Single-residue edits to a minibinder against MazG

The binder covers a largely helical surface of the MazG nucleotide pyrophosphohydrolase from Bacteria candidate phyla, where exposed nonpolar side chains are bordered by polar and charged ones. It is an 85-residue minibinder that meets this surface mainly through its first and third helices. All structures and outcomes described here are computed from a structural model and have not been verified by experiment.

Target sequence: MRNMIKITISGSFRKHLAEVIQIIDKFEKLGVSVLSPKFIKPKNPGAEFVLFEGEDTASPKILEDRHLEIIRQSDALYIVDPDGYVGNSAVMEIGFALALGKPVFSKCQPTEFILSQTGYVKTASVRGVVALLKNAGGR

Starting binder sequence: SESESESESESESSSKLQVLRLMFAVFKRKQGIPPSSVEAGFSPEERELAELMEKLDPEEAFKYFRELFFGEATIEEVIERLRRQ

A model of the two together, with the target as the first chain:
């Protein structure tokens, strides 16, 4: 019966992890399933490539592949970009969502020129995203 | 999942940025979104890649862009594979 809204969260875990954790909590308190990231306790805080406790691999490629597959399974992608910075990996993940026709929302307007000139990524609050997805999906 | 991975060199980061520019140019065209000034600077090789990628299903095109992003293939190699199709 529980046909929950499913969200993937992308962003720079190196730069914005605290904000990512806050956004995960906000979605979950509204009954939304955050499918990725699944783990949020870093093994190597401050490193360029952040590894989380609980992951069974340190391979960036494998972890990215899993994240992309979870975007496929999700109703939307949410970008945590409190200063407008998104990052190259997250830009690629947005491109995948675009290829799949998945809606993409962001906390702030992204500053990357690739994204800022298209209008594809829509700035929205967590509550705004949930309302939009509930209305669109009849959930 | 994995955060922005910036452990690679500046050259690799610049290559990744160029792949992303190509990817968005292709996917914007598939969606009917007007081109941006970023796309005006593509080389002839990059334009050929974009034209070939535009003919593919979006998920298939993404697989090639992902290979390029991770350095598993070069633009020339992908063009050659696509020409054989």
């Amino acid at each position: 019966m529980r046909n929950m809204i499913k969200i993937t969260i992308s962003g720079s875990f190196r730069k914005h992890l605290a904000e990512v954790i806050q956004i995960i909590d906000k979605f979950e308190k509204l009954g939304v399933s955050v499918l990725s990231p699944k783990f949020i306790k870093p093994k190597n805080p401050g490193a360029e490539f952040v590894l989380f406790e609980g992951e069974d691999t340190a391979s960036p490629k494998i972890l990215e592949d899993r994240h992309l597959e979870i975007i496929r399974q999700s109703d939307a992608l949410y970008i945590v970009d409190p200063d407008g910075y998104v990052g190259n990996s997250a830009v690629m993940e947005i491109g995948f969502a675009l290829a799949l026709g998945k809606p993409v929302f962001s906390k702030c307007q992204p500053t990357e020129f690739i994204l800022s000139q298209t209008g594809y990524v829509k700035t929205a609050s967590v509550r705004g995203v949930v309302a939009l997805l509930k209305n669109a999906g009849g959930r | 999942s994995e955060s922005e991975s910036e452990s690679e060199s500046e050259s690799e980061s610049s290559s990744k940025l160029q792949v992303l520019r190509l990817m968005f140019a292709v996917f914007k065209r598939k969606q009917g979104i007007p081109p941006s000034s970023v796309e005006a600077g593509f080389s002839p090789e990059e334009r050929e890649l974009a034209e070939l990628m535009e003919k593919l299903d979006p998920e298939e095109a993404f697989k090639y862009f992902r290979e390029l992003f991770f350095g598993e293939a070069t633009i020339e190699e992908v063009i050659e594979r696509l020409r054989r199709q």

Each variant carries one edit to the binder and is compared with the baseline, the best design up to that point.

1. For binding to the target, L17→R, in the first helix, is predicted to be beneficial. Both side chains only graze target N88 and I114, so the visible changes lie elsewhere. Binder S13 gains a hydrogen bond to target N88, binder F24 reaches target Y120 and binder F62 reaches target G95, while binder M23 loses target M92. Arginine may suit this marginal site better than leucine and let its neighbours settle, although its own contacts do not explain the gain. This variant becomes the baseline.

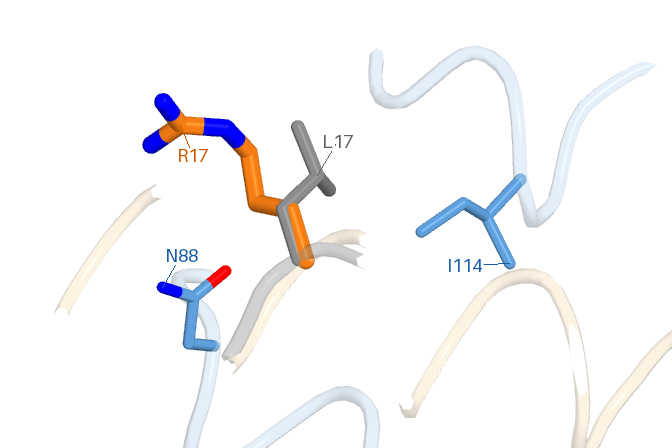
L17→R beside target N88 and I114, with the old side chain in gray, the new one in orange and target residues in blue. The close-ups each come from a single predicted structure, whose polar contacts are dashed; a bond that most other predictions lack is treated as absent in the text.

2. According to the prediction, F69→T, in the third helix, makes the binder much worse at holding the target. The phenylalanine lies against target N88 and M92, whereas with threonine the model finds no reliable placement for the binder. A small, polar, β-branched residue probably cannot replace the broad surface of the ring. F69 is retained.

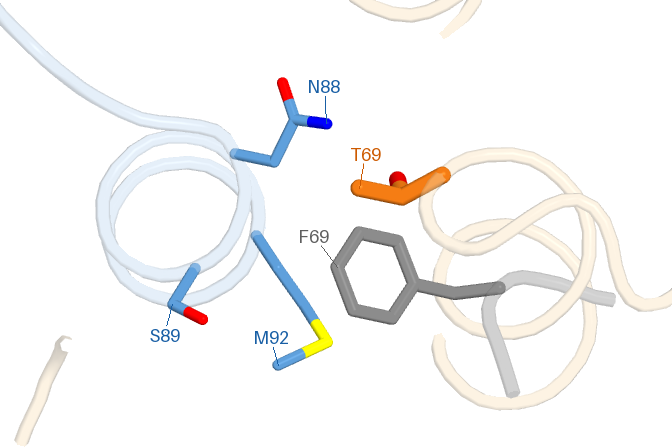
F69→T with target N88, S89 and M92.

3. Introduced into this binder, P58→K is expected to be a neutral change for binding. The proline, in the third helix, touches target A99, and lysine keeps that contact. Its aliphatic stem can presumably stand in for the proline ring, while its charge finds no partner. The baseline is unchanged.

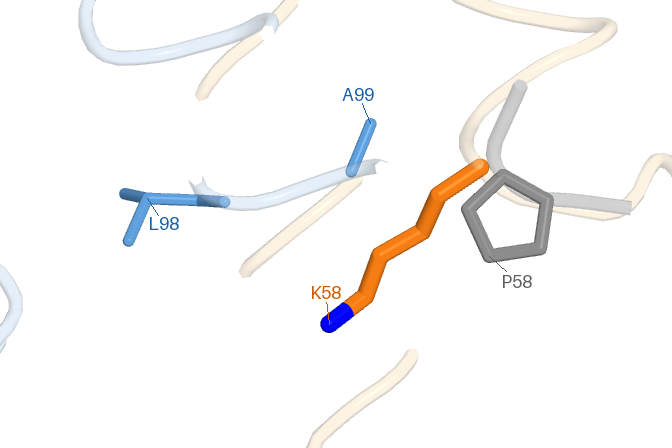
P58→K with target L98 and A99.

4. For binding to the target, P58→R is computed to be neutral. Arginine also rests against target A99 and adds nothing further. As with lysine, a long, flexible side chain seems to be accommodated here without benefit, and proline stays.

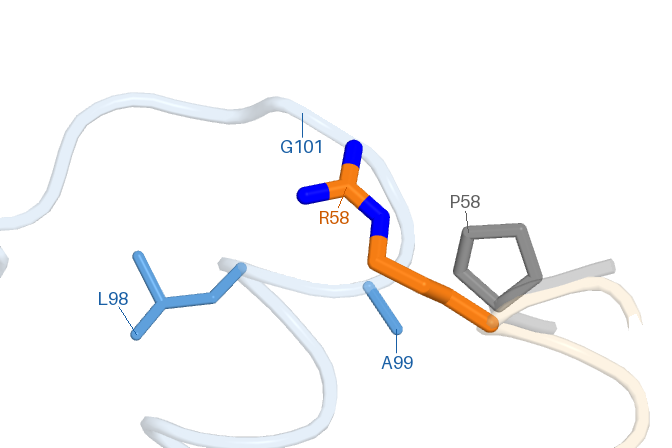
P58→R with target L98, A99 and G101.

5. In the model, F69→I leaves the binder far worse at holding the target. Isoleucine still meets target N88 and M92, but the binder shifts. Binder L20 moves from target N88 and M92 toward I114 and L115, the hydrogen bond from binder S13 to target N88 is lost, and binder K16 forms one to the backbone of target V86. Taken with the threonine variant, this suggests that nonpolar character is not enough and that the size or flat shape of the ring matters. The edit is discarded.

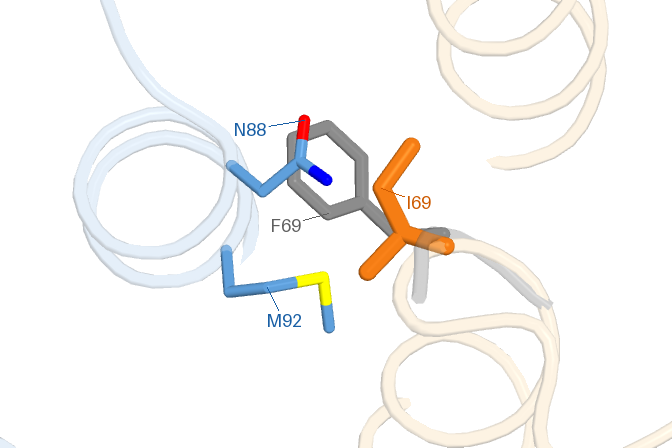
F69→I with target N88 and M92, the old binder being superimposed on the new pose.

6. Introduced into this binder, M23→A is predicted to be a major setback for binding. The methionine extends from the first helix to target G95, and with alanine no dependable complex is obtained. Because glycine has no side chain, the binder must supply the bulk that fills the space above it, and alanine is probably too short. M23 is kept, and its modest footprint appears to understate its importance.

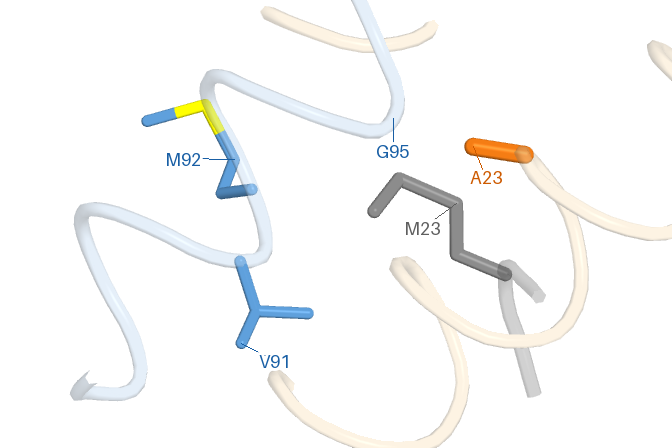
M23→A with target V91, M92 and G95.

7. For binding to the target, L20→I, in the first helix, is modelled as detrimental. Leucine touches target N88, V91 and M92, while isoleucine exchanges M92 for I114. Binder K16, M23 and V38 pick up contacts, but binder R21, F24 and F70 lose target I114, I94 and M92, respectively. The two residues are isomers, so the likely cause is shape, with a branch nearer the backbone disturbing the surrounding fit. Leucine remains.

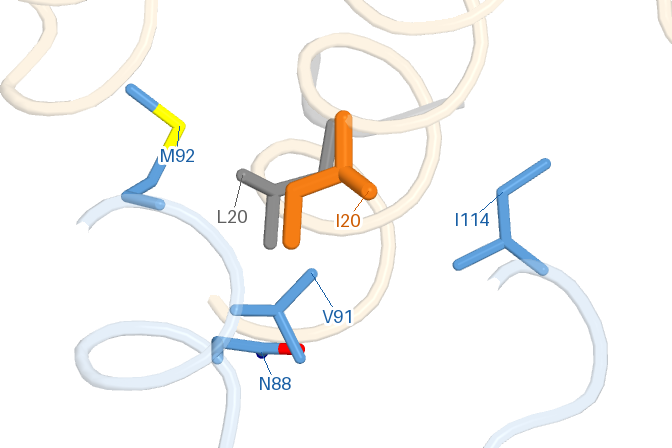
L20→I with target N88, V91, M92 and I114.

8. According to the prediction, R21→V makes the binder no better or worse at holding the target. At this first-helix position, both residues lie against target I114. The contact therefore seems to depend on the hydrocarbon part of arginine and not on its charge. The baseline keeps R21.

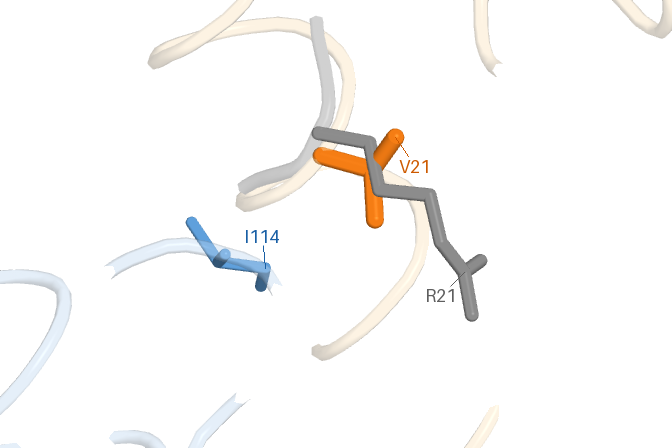
R21→V with target I114.

9. Introduced into this binder, R17→A is a predicted setback for binding. Arginine brushes target N88 and I114, whereas alanine makes no lasting contact. The hydrogen bond from binder S13 to target N88 disappears, as do the contacts of binder F24 and Q31 with target Y120. Binder M23 regains target M92, and binder Q31 touches target L98 and hydrogen-bonds to its backbone. This partly reverses the changes in variant 1, suggesting that arginine indirectly supports an arrangement that neither leucine nor alanine does. R17 stays.

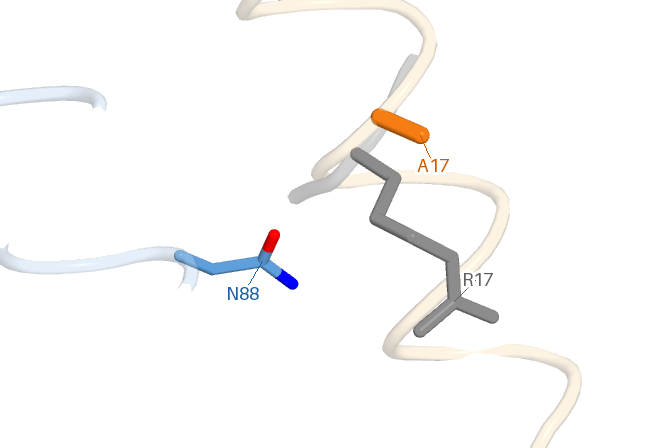
R17→A with target N88.

10. For binding to the target, F62→V is computed to be strongly detrimental. The phenylalanine projects from the third helix into a nonpolar patch formed by target L68, M92, G95 and F96. With valine, the model cannot settle on a bound arrangement. The shorter side chain probably leaves much of this patch uncovered, and the edit is not adopted.

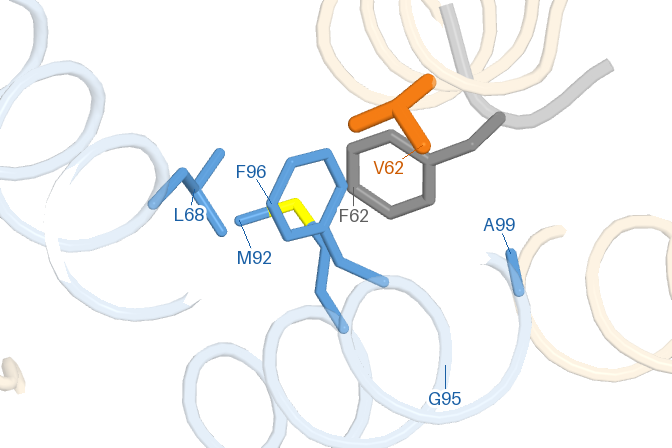
F62→V with target L68, M92, G95, F96 and A99.

11. The model indicates that F24→I makes the binder much worse at holding the target. From the first helix, the ring spans target V91, I94, G95, L98, I114, L115 and Y120, of which isoleucine retains only V91 and I114. Binder Q31 also loses target Y120, although binder M23 gains target M92. Isoleucine is hydrophobic but apparently lacks the reach to fill this broad site. F24 is retained.

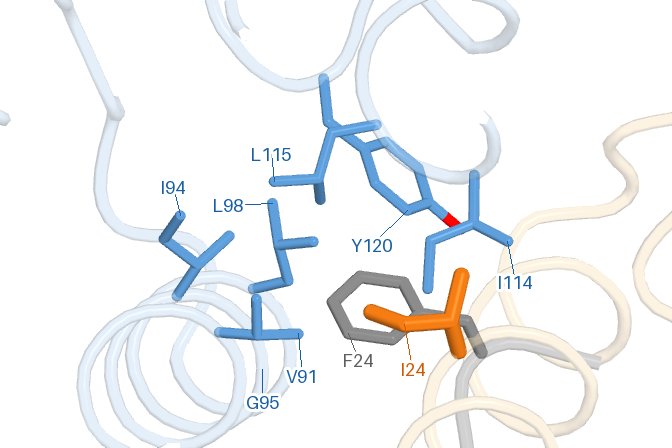
F24→I with target V91, I94, G95, L98, I114, L115 and Y120.

12. Introduced into this binder, F27→W is expected to be a severe setback for binding. This first-helix phenylalanine covers target G95 and A99, while tryptophan touches only A99. Binder S13 loses its hydrogen bond to target N88, and binder F70 loses target K61. The larger indole may be unable to sit as close to the target helix, with effects that spread across the interface. The baseline is unchanged.

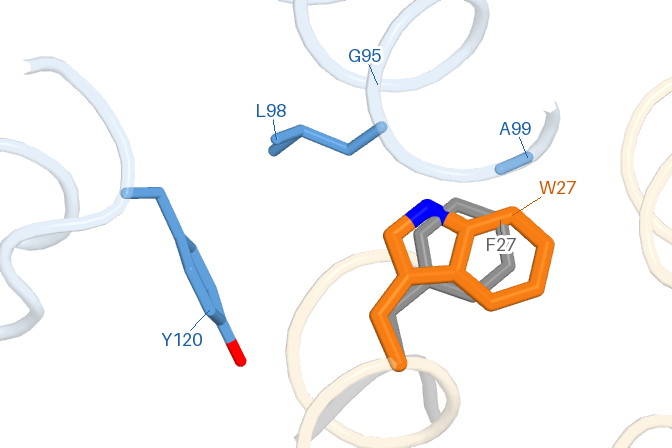
F27→W with target G95, L98, A99 and Y120.

13. For binding to the target, V38→L, in a binder loop, is predicted to be beneficial. Valine touches target F113, whereas leucine lies against I114 and Q117. Binder F24 gains target T118, and binder K28 forms a hydrogen bond to the backbone of target Q117, although binder R66 now sits near the like charge of target K61. The longer side chain plausibly seats this edge of the interface more snugly. The variant, which also carries R17, becomes the baseline.

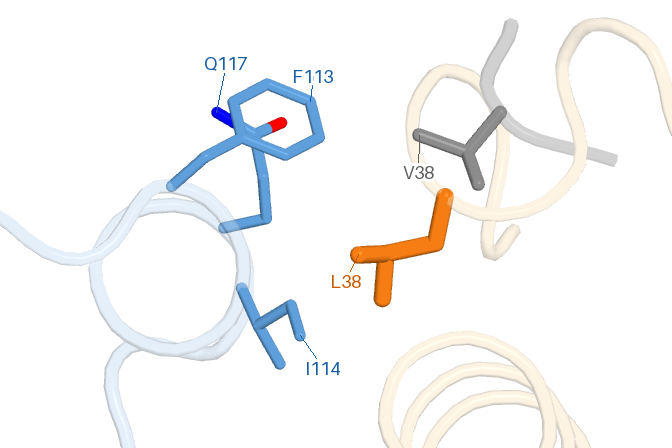
V38→L with target F113, I114 and Q117.

14. According to the prediction, P58→V makes the binder worse at holding the target. Valine preserves the contact with target A99, but binder M23 loses target G95. Since lysine and arginine are tolerated on the earlier baseline, the loss of proline alone is an unlikely cause. β-branching may fit poorly here, though the local contacts do not establish this. P58 is kept.

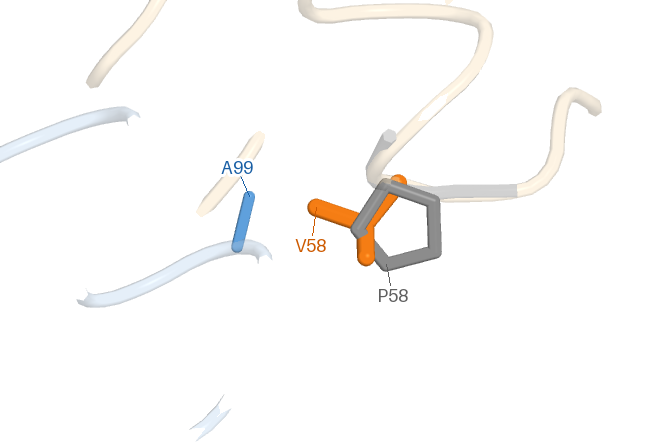
P58→V with target A99.

15. Introduced into this binder, R66→L is modelled as a neutral change for binding. This third-helix arginine forms a salt bridge with target D65 but lies close to the positive K61. Leucine removes both interactions and nestles against target K61, L68 and M92. Binder M23 gains target M92, binder F70 trades target M92 for P60, and the backbone of binder E4 hydrogen-bonds to target R14. The salt bridge from binder E72 to target K61 is lost. The gains and losses appear to cancel, and R66 remains.

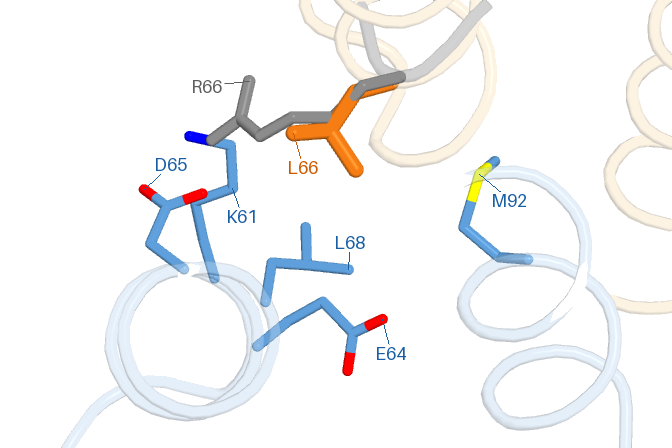
R66→L with target K61, E64, D65, L68 and M92.

16. For binding to the target, S1→I is expected to be neutral. Serine, at the tip of the binder's N-terminal loop, has no persistent contact, and isoleucine only skims target R14. A hydrophobic group on a probably mobile tail seems to bury too little surface to matter. The edit is not carried forward.

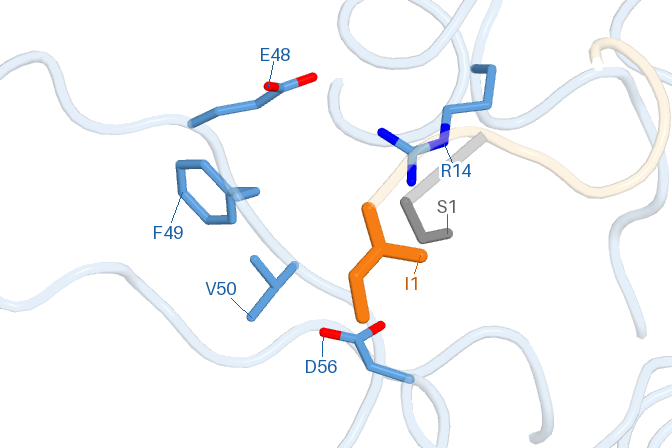
S1→I with target R14, E48, F49, V50 and D56.

17. In the model, E2→D leaves the binder no better or worse at holding the target. Glutamate, in the same loop, makes glancing contact with target R14, and the shorter aspartate has no stable partner. Binder R66 also ceases to sit near target K61, without an evident benefit. This end of the tail appears to contribute little, and E2 stays.

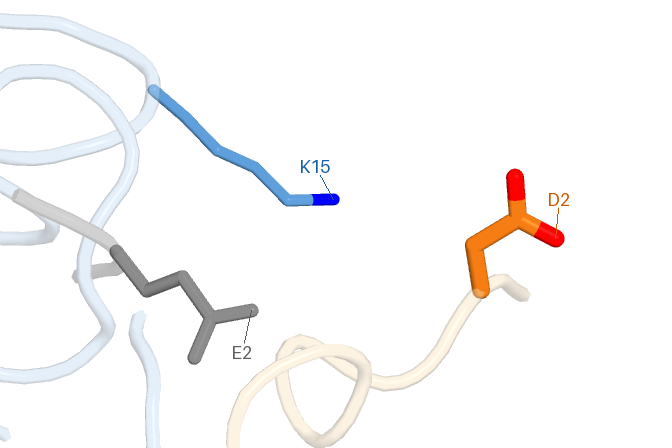
E2→D with target K15, the old binder being superimposed on the new pose.

The best design overall is variant 13, which combines L17→R and V38→L. It is predicted to bind far better than the starting design, and its interface is modelled with confidence.

Final binder sequence: SESESESESESESSSKRQVLRLMFAVFKRKQGIPPSSLEAGFSPEERELAELMEKLDPEEAFKYFRELFFGEATIEEVIERLRRQ

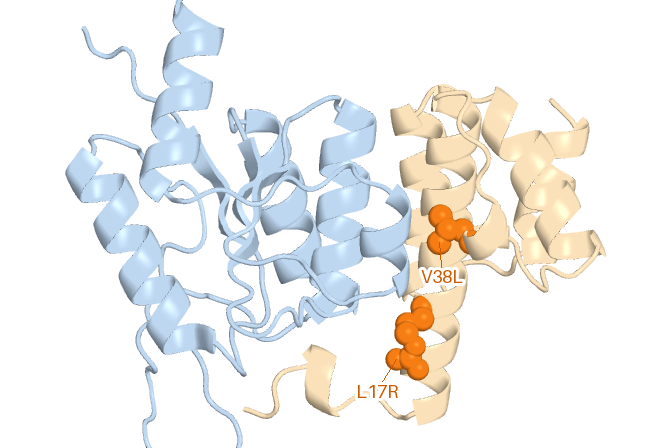
The final complex, with the target in pale blue, the binder in pale orange and the side chains that differ from the start as orange spheres.

The predictions favor a binder that covers the target helix running from N88 to A99 with closely fitted nonpolar side chains. Binder F24 fills the broad site around target V91, I94, L98 and L115, binder F62 covers target L68, M92 and F96, and binder F69 lies over target N88 and M92. Each fares best as phenylalanine among the residues tried. Near target G95, the model prefers the length of methionine at binder position 23 and phenylalanine over tryptophan at 27, while at 20 it prefers leucine to isoleucine.

At the margins, the predictions favor arginine at binder position 17, which accompanies the hydrogen bond from binder S13 to target N88, and leucine at 38, against target I114 and Q117. Binder positions 1, 2, 21 and 66 tolerate the replacements tried, and 58 accepts lysine or arginine. The changes to avoid, according to the model, are smaller or β-branched residues in the nonpolar core, extra bulk at 27, alanine at 17 and valine at 58.